The starting design is a nanobody against the Fur-regulated basic protein FbpA from Brevibacillus, modelled lying across the target's helices with CDR3 paired to a strand.

Target: MTDEQLAILKSFGFCMEQGQVKHLKLGIVTDSKEFAGFSSAEELRAHVKALLRTQCQWKRGKETEGM

Starting nanobody: QVQLQESGGGLVQPGGSLRLSCAASGRTSSRLQSSWFRQAPGKEREFVATAYLIEGRPFYADSVQGRFTVSRDNAKNTVYLQMNSLKPEDTAVYYCAIRSPGRYFIQNLYWGQGTQVTVSS

Numbering is sequential along each chain, not by an antibody scheme. In CDR3, Q107 makes backbone hydrogen bonds with target G27 and V29, while R99 forms a salt bridge with target E34. Binder L32, P101 and F105 gather around target W58. From CDR2, Y52 hydrogen bonds to target H47, and F59 rests on the same helix. Structures and outcomes alike come from computation, with no assay behind them.

## Mutant 1: Y52E and R99K

This pair ranks worse than the starting design. It replaces the tyrosine on target H47 and A50 with an acid, and the arginine bridging to target E34 with lysine. The mutant has no reliable pose, and either swap could be responsible.

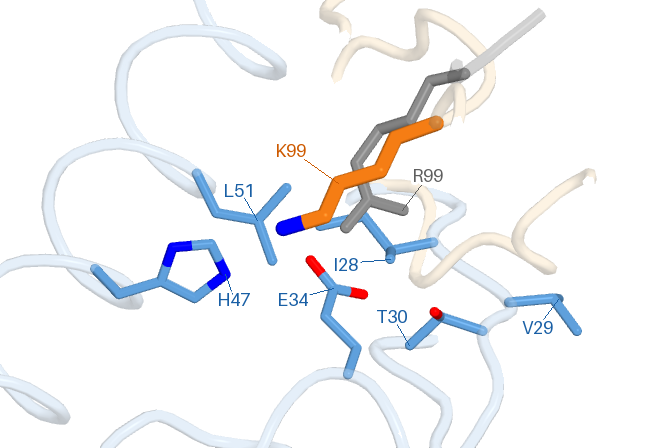
R99K overlaid on the earlier pose near target E34 and L51, with the old side chain gray, the new orange and target residues blue. These views use one predicted model apiece and draw its polar contacts as dashes; a bond that most other predictions lack is treated as absent in the text.

## Mutant 2: T28H and L109H

The two histidines come out behind in the prediction. Binder T28, in CDR1, has no consistent partner, whereas L109 in CDR3 leans on target E34. That makes 109 the likelier culprit, though the mutant cannot be placed with confidence.

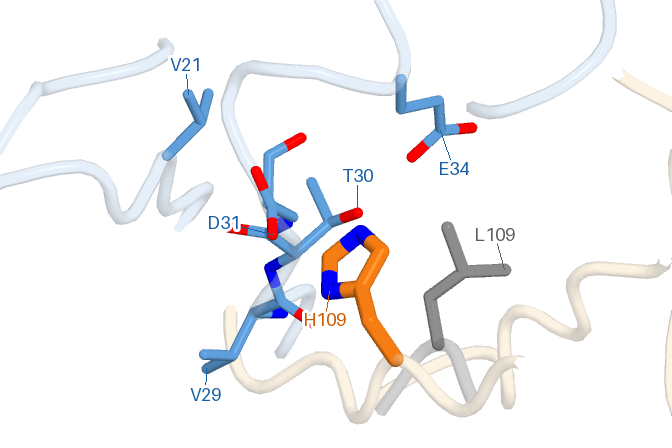
L109H overlaid on the earlier pose, beside target T30, D31 and E34.

## Mutant 3: N108R

N108R is predicted to bind far more tightly and becomes the working design. This CDR3 asparagine only grazes target V29, and arginine only grazes target Q20 and V29, so the local contacts do not explain the gain. The effect may be indirect: binder Q33 gains a hydrogen bond to target E34, and framework F47 a backbone bond to target G37, although binder D62 loses its bond to target E43.

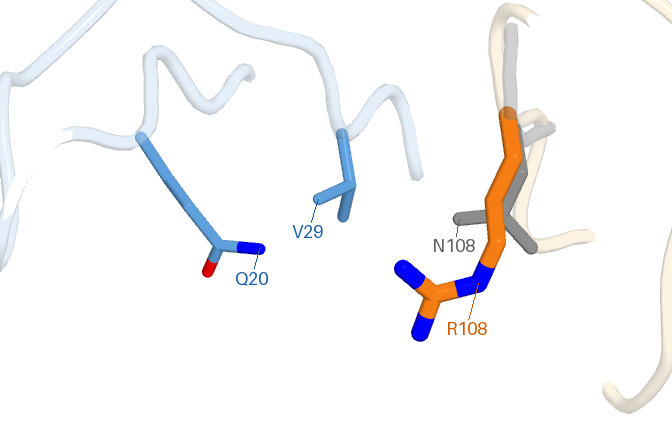
N108R with target Q20 and V29.

## Mutant 4: L32I

L32I is computed to be unfavorable. Both isomers reach from CDR1 to target T54 and W58. Isoleucine branches closer to the backbone and may fit less comfortably, but the contacts show no difference.

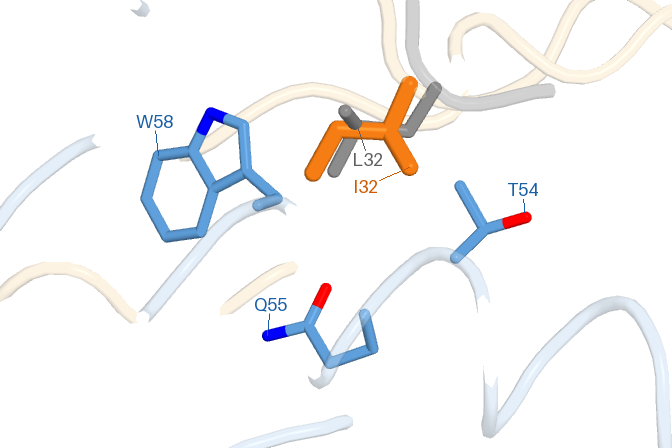
L32I beside target T54, Q55 and W58.

## Mutant 5: I106Q and L109H

Together these rank far worse. In the working design, I106 lies against target V29 and L109 against target E34; with both made polar, no dependable pose emerges. This stretch of CDR3 may need nonpolar packing, though neither swap is isolated.

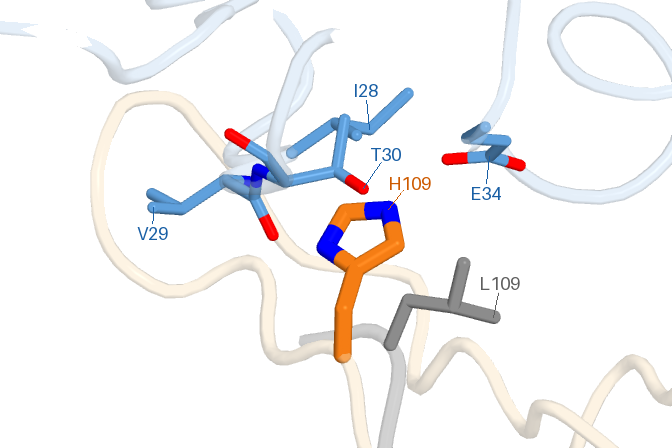
L109H laid onto the earlier pose near target V29, T30 and E34.

## Mutant 6: L32I and Q107T

This combination comes out ahead in the prediction, and both swaps are carried forward. Binder I32 still contacts target T54 and W58. Threonine at 107 keeps the backbone pairing with target G27 and V29, adds a hydrogen bond to target Q55, and trades packing on target I28 for W58. Since L32I alone ranks worse, the threonine probably supplies the gain, perhaps by tying the target's strand and helix together.

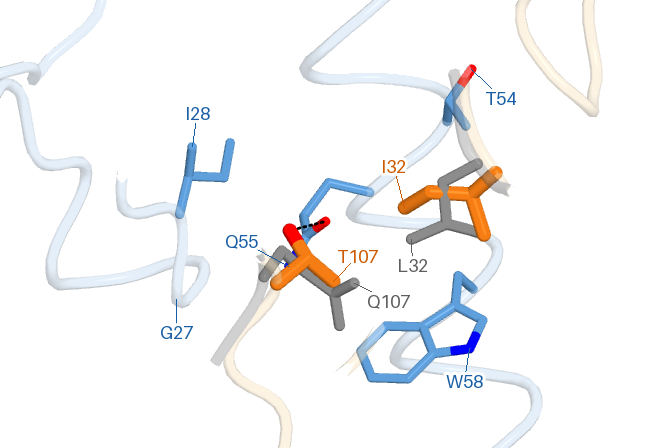
Q107T and L32I among target G27, T54, Q55 and W58.

## Mutant 7: F59I and T107S

The mutant is predicted to bind far more weakly. In CDR2, F59 covers target A46, H47 and A50, but isoleucine reaches only A46. Serine at 107 retains the hydrogen bonds yet stops packing against target Q55. Both swaps remove nonpolar surface, and either loss could matter.

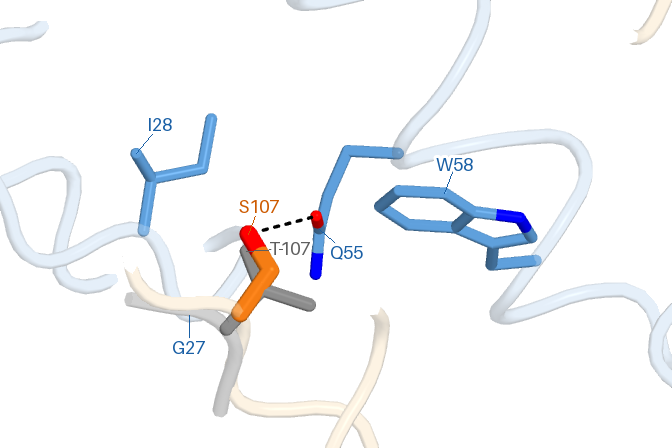
T107S with target G27, Q55 and W58.

## Mutant 8: L109F

L109F is computed to be favorable and joins the working design. Leucine touches only target E34, while phenylalanine also reaches target T30 and makes a backbone hydrogen bond with target V29. The broader side chain plausibly settles this end of CDR3 against the strand.

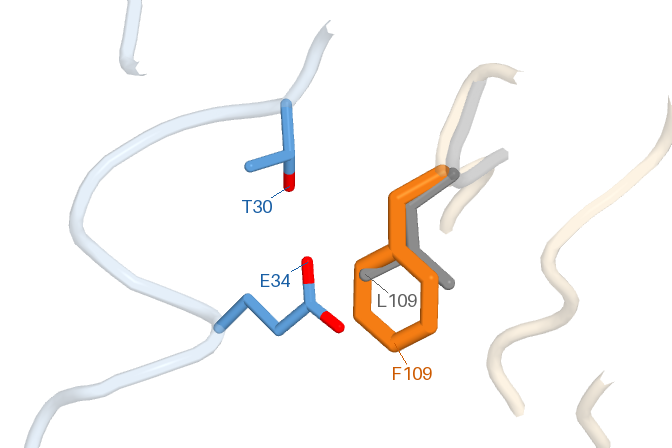
L109F beside target T30 and E34.

## Mutant 9: Y104R

Y104R comes out about level in the prediction and is not kept. Neither side chain at this CDR3 position engages the target consistently, which fits the indifference.

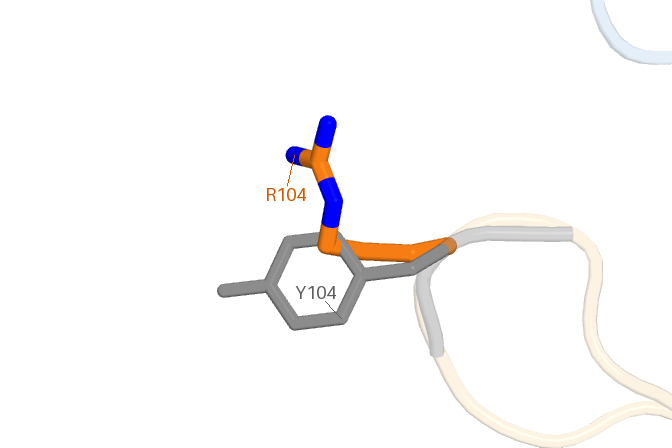
Y104R, with no target residue near enough to draw.

## Mutant 10: Y52V and R99N

These swaps rank far worse. Binder Y52 now hydrogen bonds to both backbone and side chain of target H47 and lies against target A50 and L51, while R99 holds its salt bridge. The shorter replacements probably cannot span those distances, but their pose is too uncertain to check.

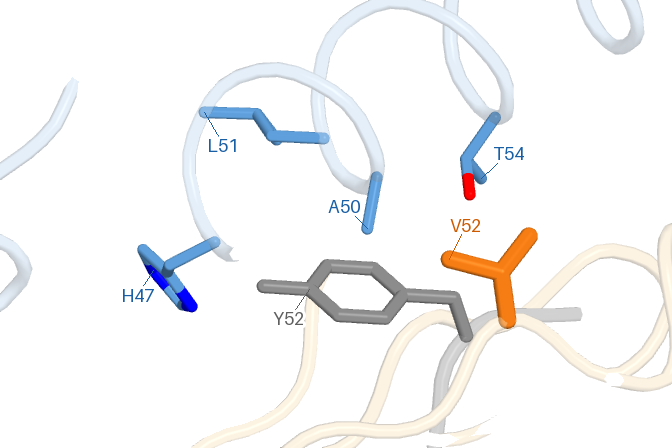
Y52V near target H47, A50 and L51.

## Mutant 11: T107N

Asparagine at 107 is computed to be strongly unfavorable. The strand pairing and the hydrogen bond to target Q55 survive, but packing against Q55 disappears, and framework F47 loses touch with target E43 and H47. Hydrogen bonding alone seems insufficient here; threonine's compact, branched shape probably counts too.

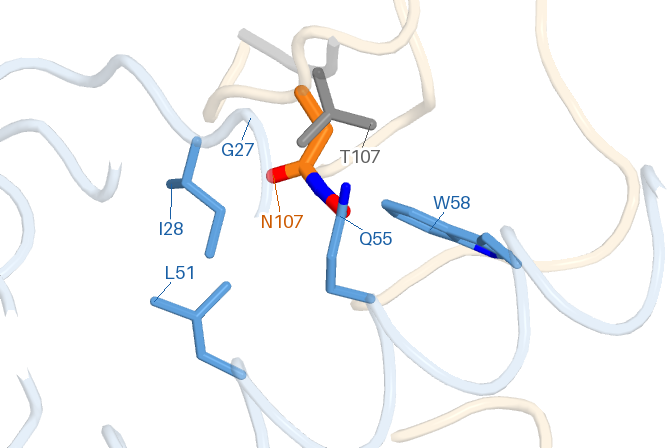
T107N among target G27, L51, Q55 and W58.

## Mutant 12: R99W and T107S

The pair falls far behind in the prediction. Tryptophan cannot form the salt bridge to target E34, and serine lacks the methyl group of the threonine resting on target Q55. With no trustworthy pose, these remain chemical guesses.

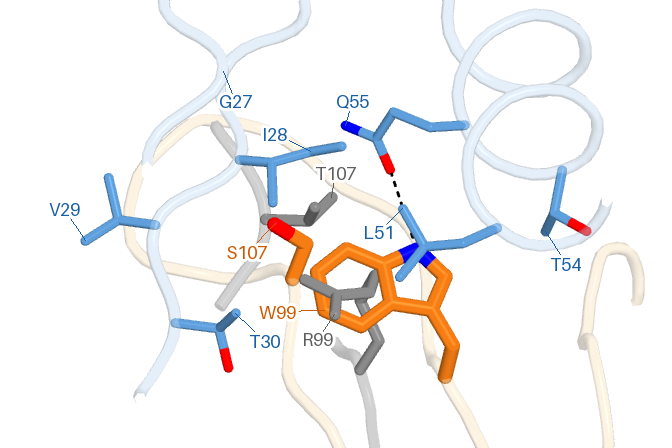
R99W and T107S with target V29, L51 and Q55.

## Mutant 13: L53F and T107V

Much weaker binding is predicted for this mutant. In CDR2, L53 just brushes target T54, and phenylalanine finds no regular partner. Valine at 107 still packs against target Q55 but loses the hydrogen bond to it, along with the backbone pairing to target G27 and V29. That suggests threonine's hydroxyl helps seat the loop, although L53F may share the blame.

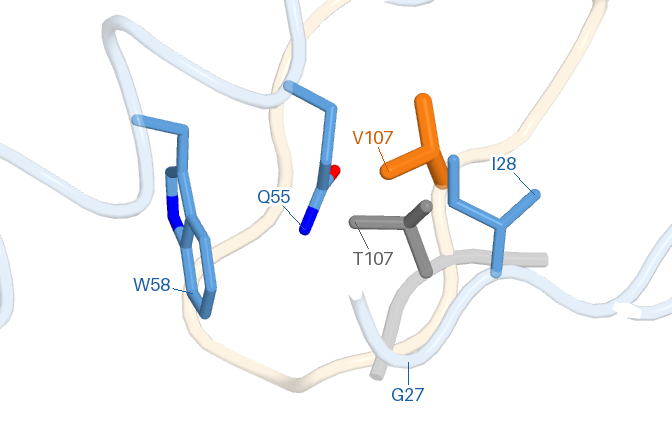
T107V beside target G27, Q55 and W58.

## Mutant 14: Y52F and F109Y

This exchange ranks far worse. Without its hydroxyl, binder residue 52 still lies on target H47 and A50 but loses its hydrogen bonds to H47. With an added hydroxyl, residue 109 keeps target E34 but gives up target T30 and the backbone bond to V29. The two costs cannot be separated.

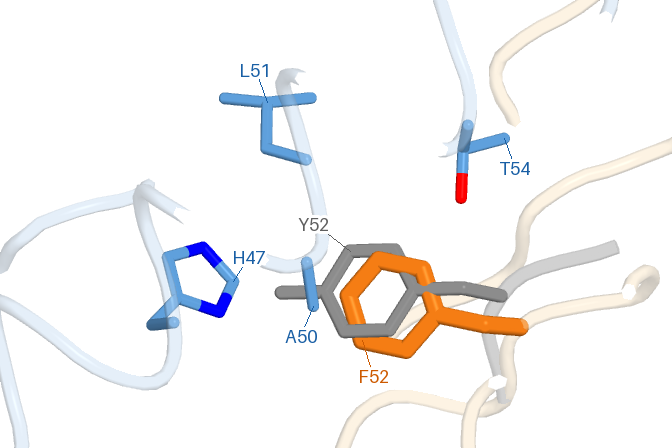
Y52F with target H47, A50 and L51.

## Mutant 15: T107G

Glycine at 107 comes out far behind in the prediction. It removes the side chain that meets target Q55 and W58, and probably loosens the backbone that pairs with the strand. The nanobody's placement becomes uncertain.

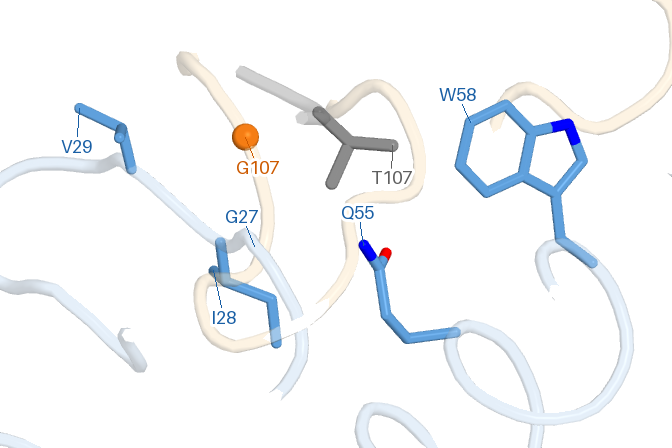
T107G overlaid on the earlier pose near target G27, V29, Q55 and W58.

## Mutant 16: Y52N and R99Y

The combination is computed to be highly unfavorable. Asparagine at 52 retains only target A50. Tyrosine at 99 touches target L51 and T54 and hydrogen bonds to target Q55, but the salt bridge is gone. The nanobody shifts, taking I32 off target T54 and W58, and the new contacts apparently fail to compensate.

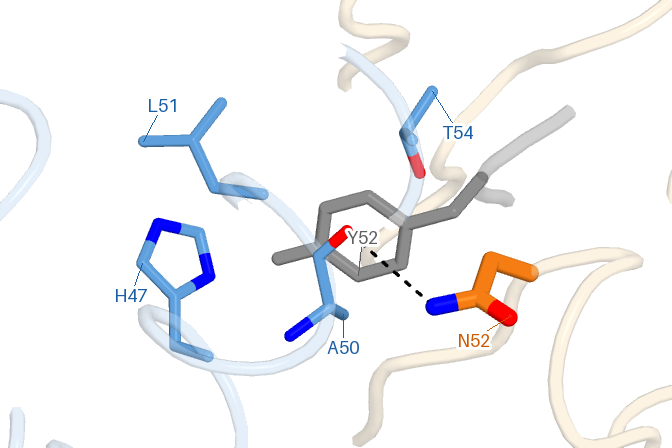
Y52N beside target H47, A50 and T54.

## Mutant 17: P101F

P101F is predicted to bind much more weakly. Proline sits against target W58 and may also hold CDR3 in shape. Phenylalanine could crowd the site or relax the loop; no convincing pose is available to distinguish these.

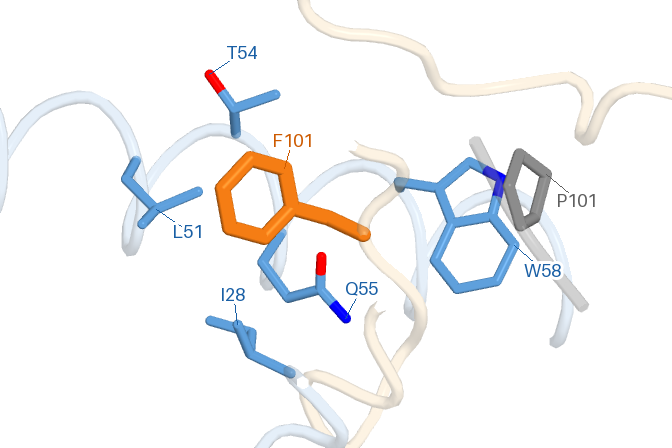
P101F laid onto the earlier pose near target T54, Q55 and W58.

## Mutant 18: R31I and I32L

These CDR1 swaps rank better, and both are kept. Neither residue at 31 holds a contact with the target, and the restored leucine meets target T54 and W58 as isoleucine does. Elsewhere, binder I54 picks up target R53. The result agrees with the earlier preference for leucine, but R31I may contribute as well.

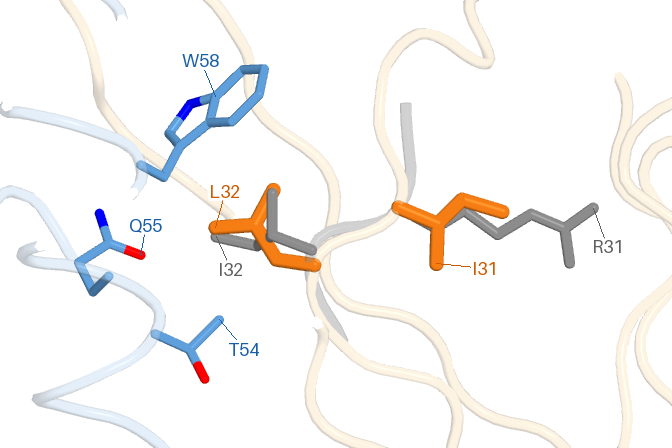
I32L and R31I with target T54, Q55 and W58.

## What the target wants

The best design overall is mutant 18, which carries R31I, Q107T, N108R and L109F. It ranks far better than the start, with a confidently predicted interface.

Final nanobody: QVQLQESGGGLVQPGGSLRLSCAASGRTSSILQSSWFRQAPGKEREFVATAYLIEGRPFYADSVQGRFTVSRDNAKNTVYLQMNSLKPEDTAVYYCAIRSPGRYFITRFYWGQGTQVTVSS

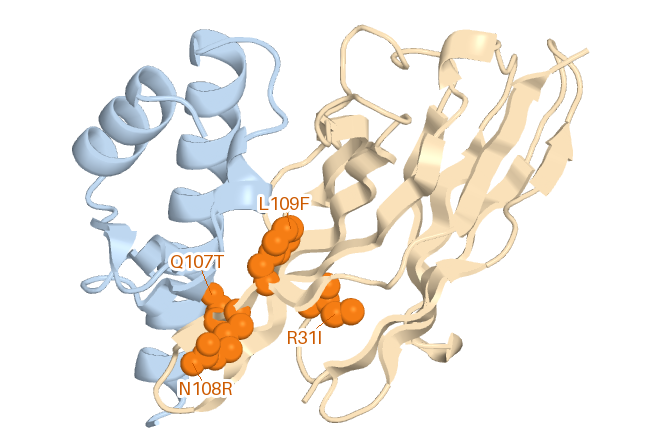
The final complex, with the target pale blue, the binder pale orange and side chains that differ from the start as orange spheres.

The predictions favor a CDR3 whose backbone pairs with target G27 and V29. Of the residues tried at binder position 107, threonine does best, both hydrogen bonding to and packing against target Q55. Arginine is strongly favored over asparagine at 108, for reasons the contacts leave open. Phenylalanine suits 109, although the final model retains only its contact with target E34.

Across the helices, the predictions favor keeping binder L32 and P101 as compact nonpolar partners for target W58. They also support a tyrosine at 52 for target H47, an aromatic ring at 59 over the same helix, and an arginine at 99 for target E34, though the evidence for these three comes only from paired swaps. They discourage glycine or asparagine at 107, phenylalanine at 101, and making 106 and 109 polar together.